The target is a DUF3343 domain-containing protein from Oceanirhabdus.

Target sequence: MINEVEYIVILASNNYASLLYKKLLGRKCKITFISAPRSIARSCKKAIKFYKRDLNIVKQEIKNNKLKSKGIYKIEIKNKKINYVLVG

Starting binder sequence: SNSKKREFKRRYRSISRKGRRYVRKGSASKSEIYEIPSEVKSLLQPVKSMDLVQNLLEMIDARKKWSLDDLEQLIIDLDPLYNNAKDDLYEVLN

Predicted starting complex, target first:
Amino acid sequence: MINEVEYIVILASNNYASLLYKKLLGRKCKITFISAPRSIARSCKKAIKFYKRDLNIVKQEIKNNKLKSKGIYKIEIKNKKINYVLVG
Amino acid sequence: SNSKKREFKRRYRSISRKGRRYVRKGSASKSEIYEIPSEVKSLLQPVKSMDLVQNLLEMIDARKKWSLDDLEQLIIDLDPLYNNAKDDLYEVLN
Repeated sequence: MINEVEYIVILASNNYASLLYKKLLGRKCKITFISAPRSIARSCKKAIKFYKRDLNIVKQEIKNNKLKSKGIYKIEIKNKKINYVLVG
Repeated sequence: SNSKKREFKRRYRSISRKGRRYVRKGSASKSEIYEIPSEVKSLLQPVKSMDLVQNLLEMIDARKKWSLDDLEQLIIDLDPLYNNAKDDLYEVLN
């Protein structure tokens, strides 16, 4: 589907991000481990990009593993520009 | 079990204070910088069965060269283990 909504989760530490990534791979989520966009996080922070269909799984793994989130952002394209909208 | 918890807390606080002091000064010798990862690994051995602990130990072992920025990141990674996972940590210590 061409317009599937994408999200980014920022974790409080790279350890949290690394563990969440491993857990989501085990859940067969379609995810990408990325450097967080500079507009929403300091450089050298890692983040996980994922699709809307996995949003509840991502929230569940954060809760189950007692991870500390800095935010979940929806990726939007407005006027041909990428915007990050905090949603949780 | 109470003495194990008290000793863990004492060591954690000592390591965290030392690491934060080096980061605040903006300088540390090579031996001082590498002392902190070694002390963290030793602290975490009794609780290495926890997923977050195992993951942190792997991240420490993967890094061959340490800067003050790496040290700061290690302290940031260590604090949530103590503050957010305390009950699980204490259960493993028993």

All structures and binding outcomes here are computed predictions, and none has been measured in an experiment.

## Candidate 1: positions 59 and 84

The starting binder, our current lead, receives Met59 to Gln and Asn84 to Glu. Met59, in helix 3, rests against target Asn14 and Asn15, while Asn84, in helix 4, hydrogen-bonds to target Tyr16.

It seems that these swaps are highly unfavorable to predicted binding. The candidate cannot be placed reliably on the target, so its new contacts are unknown. Lost nonpolar packing or a disturbed hydrogen bond could be responsible.

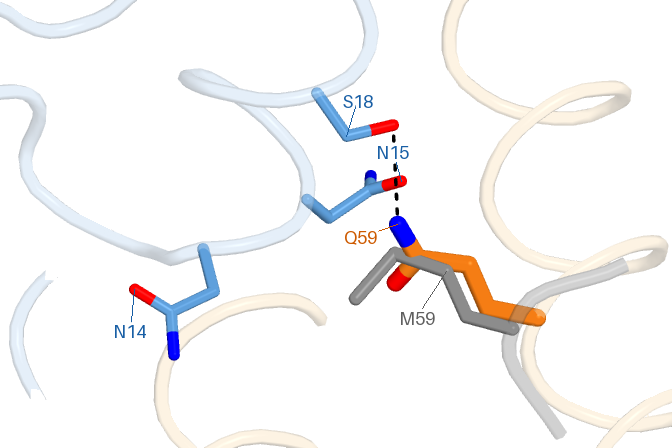
Binder Met59 to Gln, with the old side chain gray, the new one orange, and target Asn14, Asn15 and Ser18 blue. These views use one predicted model apiece and draw its polar contacts as dashes; only those that persist from model to model count as bonds in the text.

## Candidate 2: positions 56 and 73

The binder swaps are Leu56 to Phe and Gln73 to Asn. Leu56 meets target Asn15 with both its side chain and a backbone hydrogen bond; Gln73 only grazes target Asn14.

Versus the current lead, this pair is predicted to bind far worse. No dependable bound arrangement emerges. A rigid ring may be too bulky beside target Asn15, although the shortening at position 73 could also contribute.

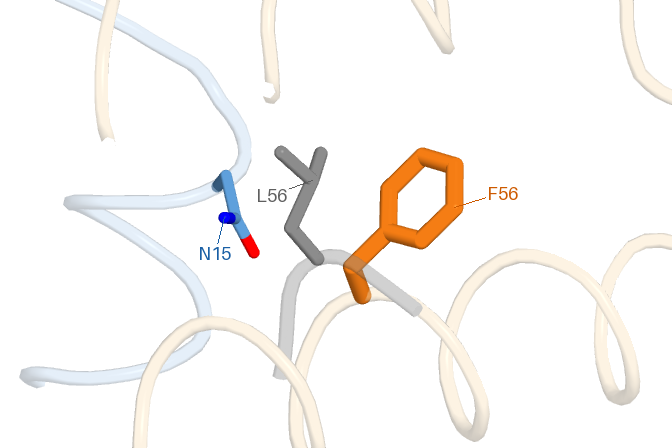
Binder Leu56 to Phe beside target Asn15.

## Candidate 3: positions 77 and 84

Here the binder takes Asp77 to Val and Asn84 to Phe. Asp77 hydrogen-bonds to target Ser13 and the backbone of target Asn15, and Asn84 to target Tyr16.

If these swaps are introduced, binding is expected to weaken sharply. The docking becomes uncertain. Neither new side chain can form ordinary hydrogen bonds, so polar target groups may be left without partners.

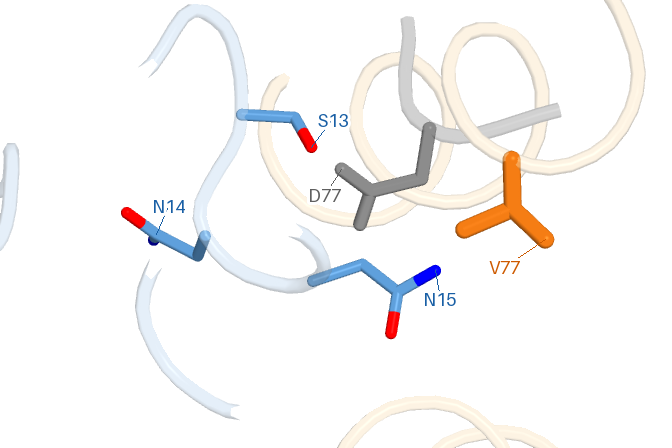
Binder Asp77 to Val, overlaid on the lead's pose, with target Ser13, Asn14 and Asn15.

## Candidate 4: positions 55 and 77

This candidate combines Asn55 to Arg with Asp77 to Glu. Binder Asn55 hydrogen-bonds to target Asn15, Ser18 and Lys22 and lies against target Leu19. Binder Asp77 also holds target Asn15, along with Ser13.

There is reason to expect that the pair makes binding much weaker. The modelled complex is too doubtful to read. Hydrogen bonds depend on distance and angle, and these longer side chains may overshoot their partners.

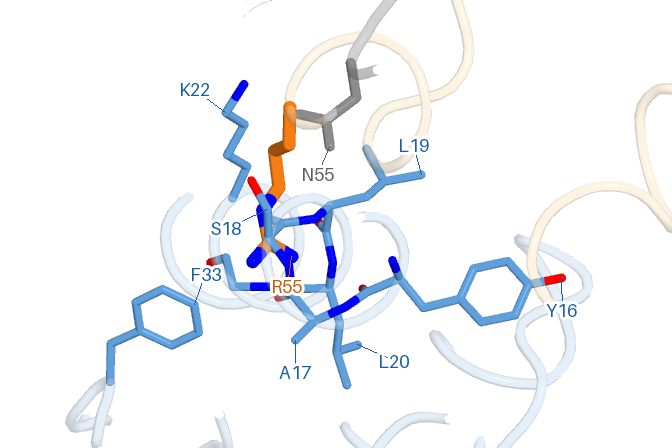
Binder Asn55 to Arg, overlaid on the lead's pose, with target residues including Ser18, Leu19 and Lys22.

## Candidate 5: positions 52 and 73

The binder swaps are Leu52 to Phe and Gln73 to Met. Leu52 nestles against target Tyr16, Leu19 and Leu67, and its backbone hydrogen-bonds to target Asn15. Gln73 brushes target Asn14.

Grafting them onto the current lead loosens its predicted grip, so the starting design stays. No trustworthy placement shows why. The ring may fit this nonpolar patch poorly, or Met may be less suited to the polar surroundings of position 73.

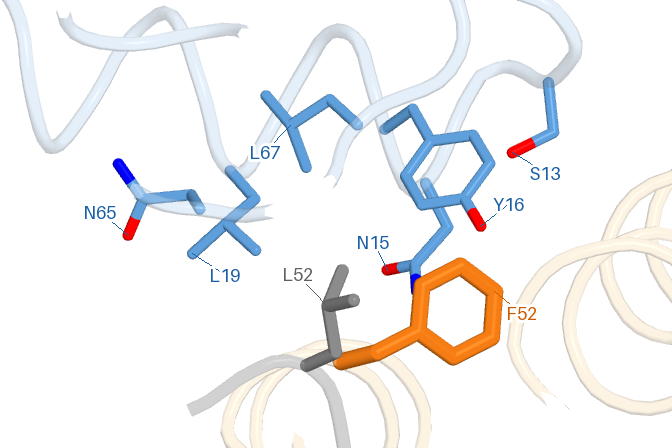
Binder Leu52 to Phe with target Asn15, Tyr16, Leu19 and Leu67.

## Candidate 6: positions 80 and 84

Binder helix 4 receives Pro80 to Ile and Asn84 to Asp. Both old residues meet target Tyr16, Pro80 through packing and Asn84 through a hydrogen bond.

Due to these swaps, the modelled interaction is reinforced, and both are carried forward. Ile80 covers target Ala12 and Ser13 as well as Tyr16. Asp84 keeps the hydrogen bond and adds a salt bridge to target Lys68. Elsewhere, binder Gln73 reaches target Cys44, while binder Leu52 leaves target Leu67. Broader packing, the new charge pair and removal of a helix-straining proline could each help.

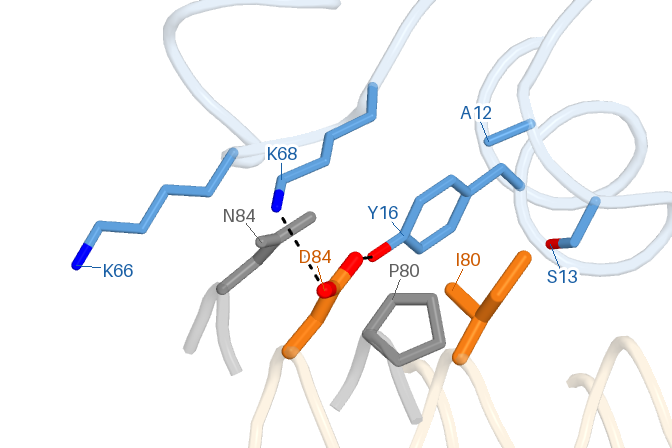
Binder Pro80 to Ile and Asn84 to Asp with target Ala12, Ser13, Tyr16 and Lys68.

## Candidate 7: positions 35 and 85

The binder swaps are Glu35 to Lys in helix 2 and Ala85 to His in helix 4. Neither old residue touches the target consistently.

It seems that this pair, placed in the current lead, is highly favorable to predicted binding, and both swaps are kept. His85 lies against target Tyr16 and Lys66, hydrogen-bonding to the tyrosine and to the lysine's backbone. Binder Leu52 also regains target Leu67. Lys35 finds no steady partner, so histidine reaching where alanine could not is the more visible explanation, though neither swap is tested alone.

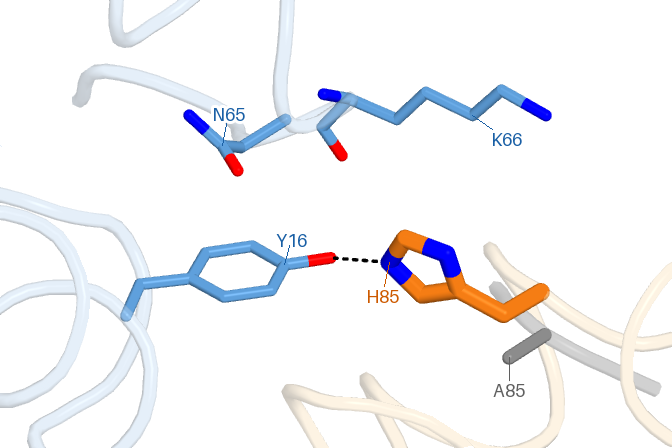
Binder Ala85 to His with target Tyr16, Asn65 and Lys66.

## Candidate 8: positions 55 and 88

Now the binder takes Asn55 to Asp and Asp88 to Asn. Asn55 links target Asn15, Ser18 and Lys22, while Asp88 forms a salt bridge with target Lys66.

Versus the current lead, the candidate is computed to bind far worse, and its position on the target is unresolved. Asp is about the size of Asn but lacks its hydrogen-bond-donating amide, which position 55 plausibly needs to engage the target backbone. Neutralizing position 88 might contribute.

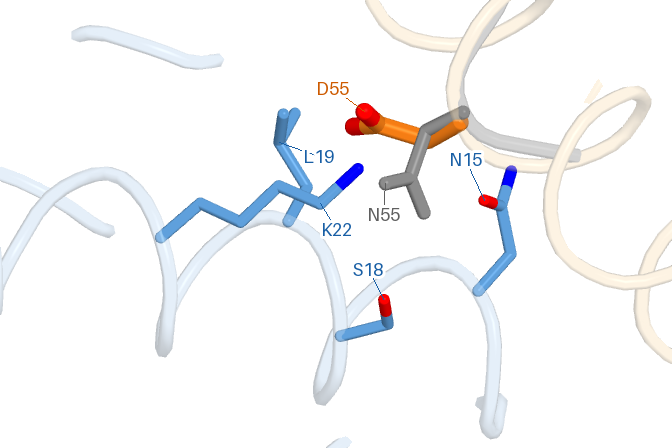
Binder Asn55 to Asp, overlaid on the lead's pose, with target Asn15, Ser18, Leu19 and Lys22.

## Candidate 9: positions 51 and 52

Two binder neighbors change, Asp51 to Pro and Leu52 to Thr. Asp51 pairs with target Lys23, and Leu52 covers target Tyr16, Leu19 and Leu67.

If both are introduced, binding is predicted to weaken. Pro51 only skims target Leu19. Thr52 keeps the backbone hydrogen bond to target Asn15 but packs against target Tyr16 alone. The missing salt bridge is a plausible cause, perhaps compounded by thinner packing or proline's backbone constraints.

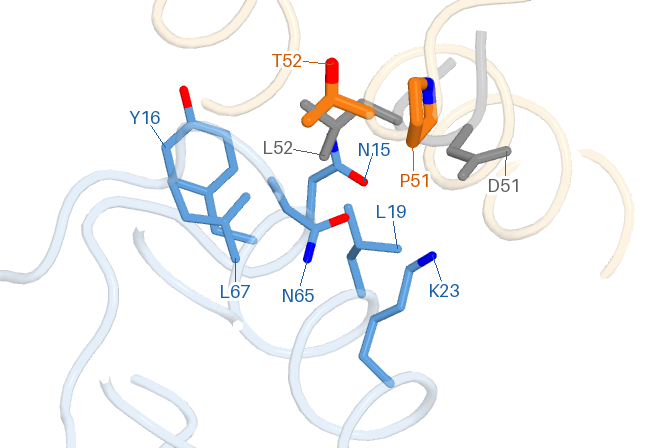
Binder Asp51 to Pro and Leu52 to Thr with target Tyr16, Leu19, Lys23 and Leu67.

## Candidate 10: positions 69 and 73

The binder swaps are Asp69 to Asn and Gln73 to Ile. Both old residues sit in helix 4 and lean on target Cys44.

There is reason to expect that these swaps make binding much weaker. With no reliable complex, contacts cannot explain the drop. One possibility is that losing a negative charge is costly near target Arg42 and Lys45; branched Ile may also fit awkwardly.

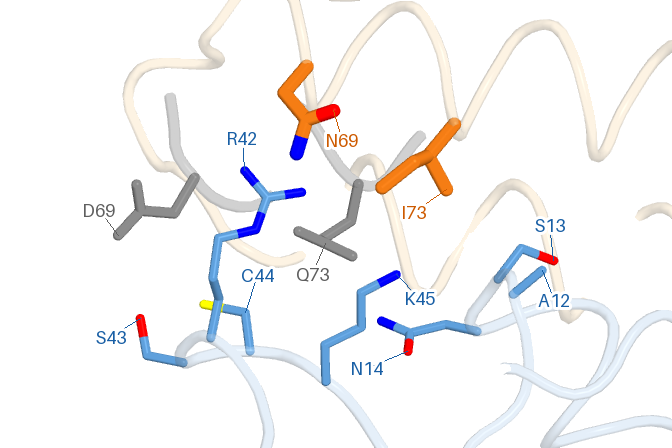
Binder Asp69 to Asn and Gln73 to Ile, overlaid on the lead's pose, with target Asn14, Arg42, Cys44 and Lys45.

## Candidate 11: positions 80 and 85

This candidate carries Ile80 to Ala and His85 to Asn. Binder Ile80 spans target Ala12, Ser13 and Tyr16, and binder His85 engages target Tyr16 and Lys66.

Grafting the pair onto the current lead leaves its predicted grip about the same, and neither swap is kept. Ala80 still touches target Tyr16 and adds a backbone hydrogen bond to it, whereas Asn85 hardly reaches it. Binder Asp77 and Asp84 gain packing against target Asn14 and Tyr16, respectively, which may offset the losses.

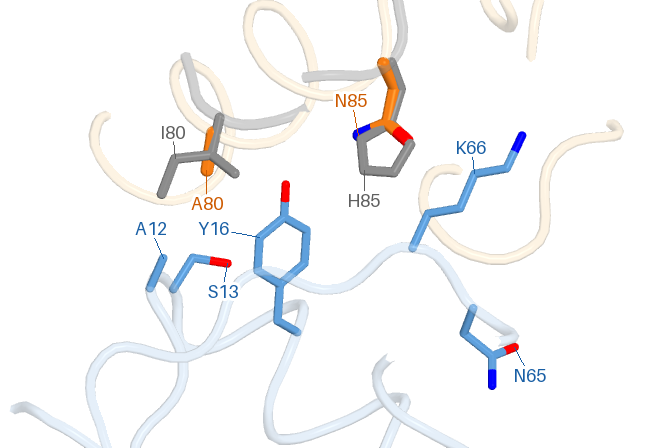
Binder Ile80 to Ala and His85 to Asn with target Ala12, Ser13, Tyr16 and Lys66.

## Candidate 12: positions 59 and 84

The binder swaps are Met59 to Trp and Asp84 to Pro. Met59 lies over target Asn14, Asn15 and Ser18, while Asp84 bonds to target Tyr16 and Lys68.

Due to these swaps, the modelled interaction is severely undermined, leaving no credible docking. Trp may crowd a surface that flexible Met can follow. Pro cannot supply aspartate's polar contacts and may also distort helix 4.

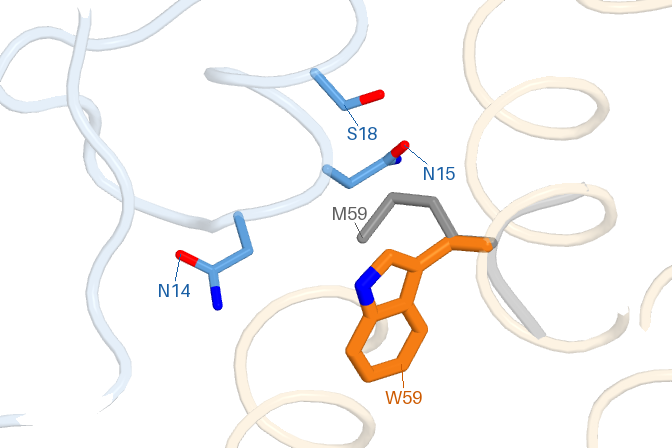
Binder Met59 to Trp, overlaid on the lead's pose, with target Asn14, Asn15 and Ser18.

## Candidate 13: positions 76 and 89

Binder helix 4 receives Ile76 to Glu and Leu89 to Ile. Ile76 makes glancing contact with target Ala12, Ser13 and Lys45; Leu89 has no regular target partner.

It seems that these swaps are favorable to predicted binding, and both join the current lead. Glu76 forms a salt bridge with target Lys45, while Ile89 remains unengaged. Binder Asp69 loses target Cys44, and binder Glu72 loses its salt bridge to target Arg42. The new charge pair may outweigh those losses, though an indirect effect of Ile89 is possible.

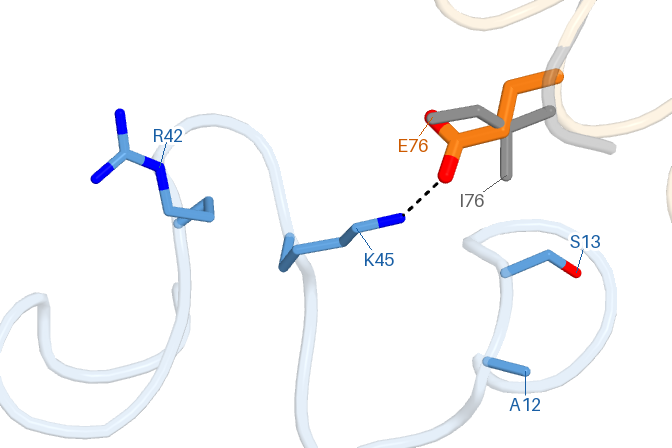
Binder Ile76 to Glu with target Ala12, Ser13, Arg42 and Lys45.

## Candidate 14: positions 85 and 88

The binder swaps are His85 to Lys and Asp88 to Tyr. His85 contacts target Tyr16 and Lys66, and Asp88 pairs with the same lysine.

Versus the current lead, this candidate is predicted to bind about equally well, and it is not adopted. Lys85 retains only the hydrogen bond to the backbone of target Lys66, and Tyr88 makes no lasting contact. The salt bridge from binder Asp84 to target Lys68 also disappears. The contacts do not explain why these losses cost so little.

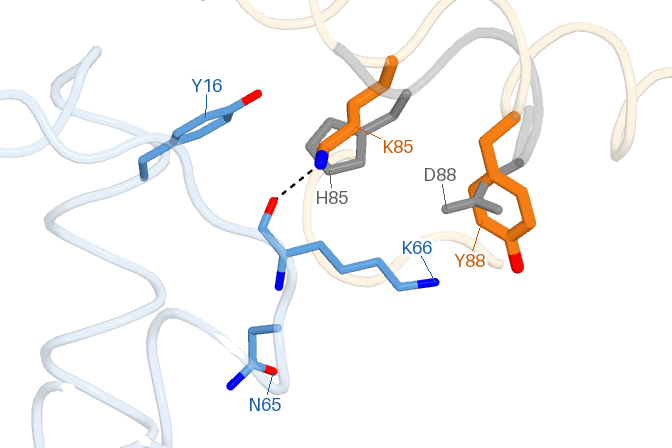
Binder His85 to Lys and Asp88 to Tyr with target Tyr16, Asn65 and Lys66.

## Candidate 15: positions 52 and 58

Binder helix 3 receives Leu52 to Met and Glu58 to Ile. Leu52 sits on target Tyr16, Leu19 and Leu67, and Glu58 forms a salt bridge with target Lys22.

If these swaps are introduced, binding is expected to weaken. Met52 keeps just the backbone hydrogen bond to target Asn15, and Ile58 scarcely meets target Lys22. Taking away that lysine's acidic partner is a likely cost, although its effect cannot be separated from the change at position 52.

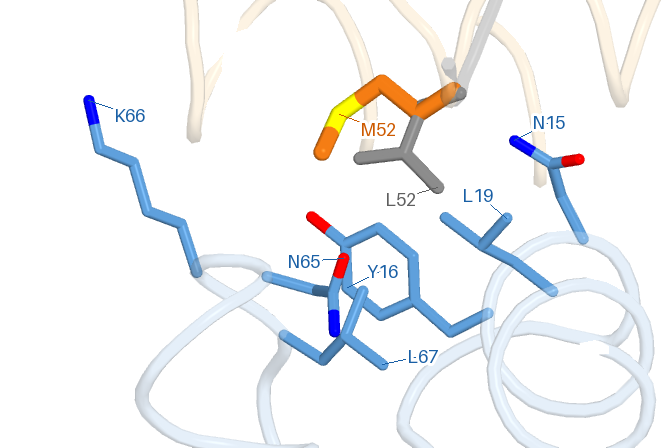
Binder Leu52 to Met with target Asn15, Tyr16, Leu19 and Leu67.

## Candidate 16: positions 73 and 80

Here the binder takes Gln73 to Arg and Ile80 to Trp. Gln73 now hydrogen-bonds to target Asn14 and touches target Cys44; Ile80 covers target Ala12, Ser13 and Tyr16.

There is reason to expect that the pair makes binding neither much stronger nor much weaker, so the current lead stays. Arg73 only brushes the glutamine's partners. Trp80 preserves the packing, extends it to target Lys68 and adds a backbone hydrogen bond to target Tyr16, while binder Asp84 loses its salt bridge. Gains and losses may roughly cancel.

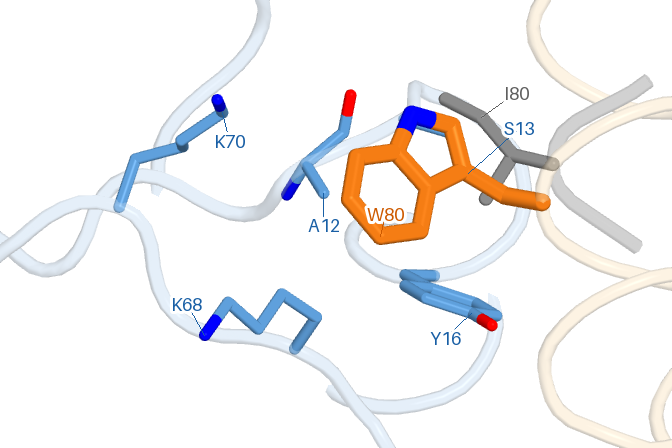
Binder Ile80 to Trp with target Ala12, Ser13, Tyr16 and Lys68.

## Candidate 17: positions 84 and 85

The binder swaps are Asp84 to Asn and His85 to Asn. Both old residues pack against and hydrogen-bond to target Tyr16, with Asp84 also holding target Lys68 and His85 target Lys66.

Grafting them onto the current lead loosens its modelled grip. Asn84 keeps the hydrogen bond but loses the salt bridge, and Asn85 merely grazes target Tyr16. Candidate 11 tolerates Asn85, and candidates 14 and 16 tolerate losing that bridge, so the cost may come from weakening both neighbors together.

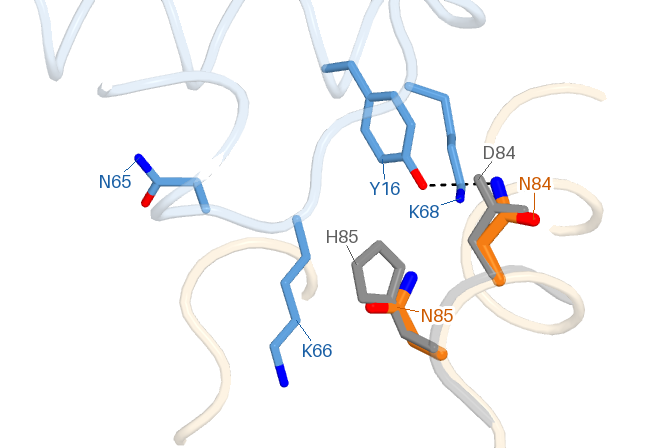
Binder Asp84 to Asn and His85 to Asn with target Tyr16, Lys66 and Lys68.

## Candidate 18: positions 52 and 80

This candidate combines Leu52 to Ala with Ile80 to Thr. Binder Leu52 contacts target Tyr16, Leu19 and Leu67, and binder Ile80 contacts target Ala12, Ser13 and Tyr16.

With these swaps, the predicted interaction is essentially undisturbed, and the current lead stays. Ala52 keeps only its backbone hydrogen bond. Thr80 touches target Ser13 and Tyr16 and hydrogen-bonds to both, using its backbone for the tyrosine. Either these bonds compensate or leucine's packing is dispensable, which would point to the accompanying swaps in candidates 9 and 15.

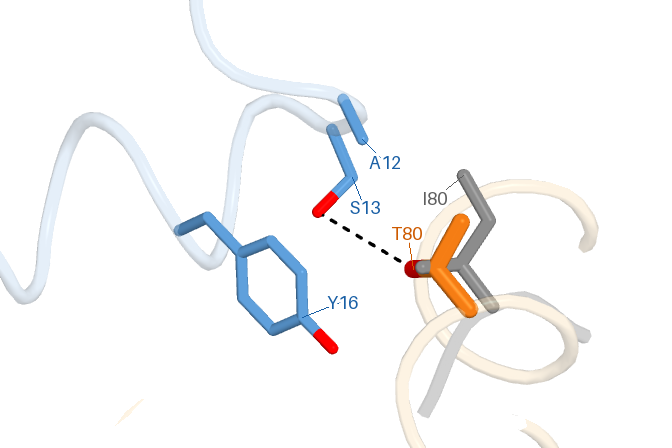
Binder Ile80 to Thr with target Ala12, Ser13 and Tyr16.

## Candidate 19: positions 55 and 77

The binder swaps are Asn55 to Gln and Asp77 to Thr. Asn55 hydrogen-bonds to target Asn15, Ser18 and Lys22, and Asp77 now bonds to the backbone of target Asn14 and Asn15.

It seems that this pair is highly unfavorable to predicted binding, and no convincing complex forms in the model. Gln keeps the amide but moves it farther out, while Thr gives up the carboxylate. Either could upset the hydrogen bonds around target Asn15.

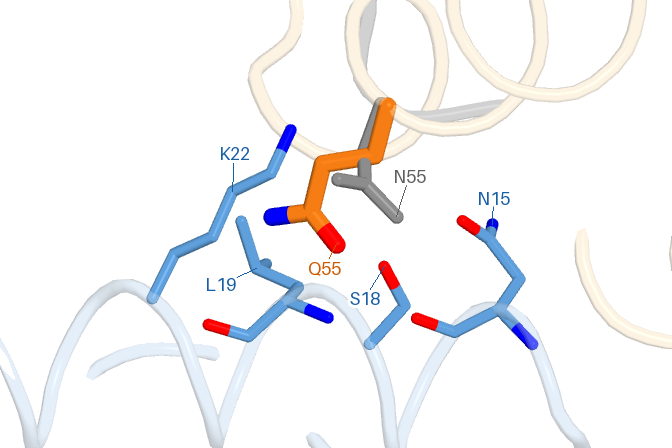
Binder Asn55 to Gln, overlaid on the lead's pose, with target Asn15, Ser18, Leu19 and Lys22.

## The resulting design

Candidate 13 is the best overall, with a confidently modelled interface and predicted binding far better than the start. It carries Glu35 to Lys, Ile76 to Glu, Pro80 to Ile, Asn84 to Asp, Ala85 to His and Leu89 to Ile.

Final binder sequence: SNSKKREFKRRYRSISRKGRRYVRKGSASKSEIYKIPSEVKSLLQPVKSMDLVQNLLEMIDARKKWSLDDLEQLIEDLDILYNDHKDDIYEVLN

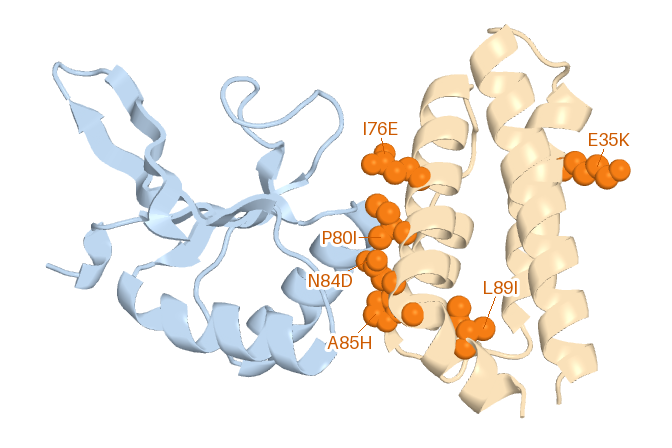
The whole final complex, with the target pale blue, the binder pale orange and side chains that differ from the start as orange spheres.

## What this target wants

The predictions favor short polar side chains around target Asn15, namely binder Asn55 and Asp77, flanked by nonaromatic packing from Leu56 and Met59. Every candidate altering one of these fares far worse, though always with a second swap present. Longer side chains or altered charge at 55 and 77, and large rings at 56 and 59, look best avoided.

They also favor acidic partners for the target's lysines: binder Asp51 for target Lys23, Glu58 for Lys22, Glu76 for Lys45 and Asp84 for Lys68. Not every bridge is essential, since those from binder positions 84 and 88 can disappear at little predicted cost. Near target Cys44, the safer choice is to keep binder Asp69 and a polar residue at 73.

Around target Tyr16, the predictions favor binder Ile80, Asp84 and His85, which together supply packing and hydrogen bonds. Position 80 is permissive, accepting Ala, Thr or Trp in the pairs tried, and Leu52 is a reasonable default that can give way to Ala alongside Thr80. The things to avoid here appear to be proline at 80 or 84 and weakening positions 84 and 85 together.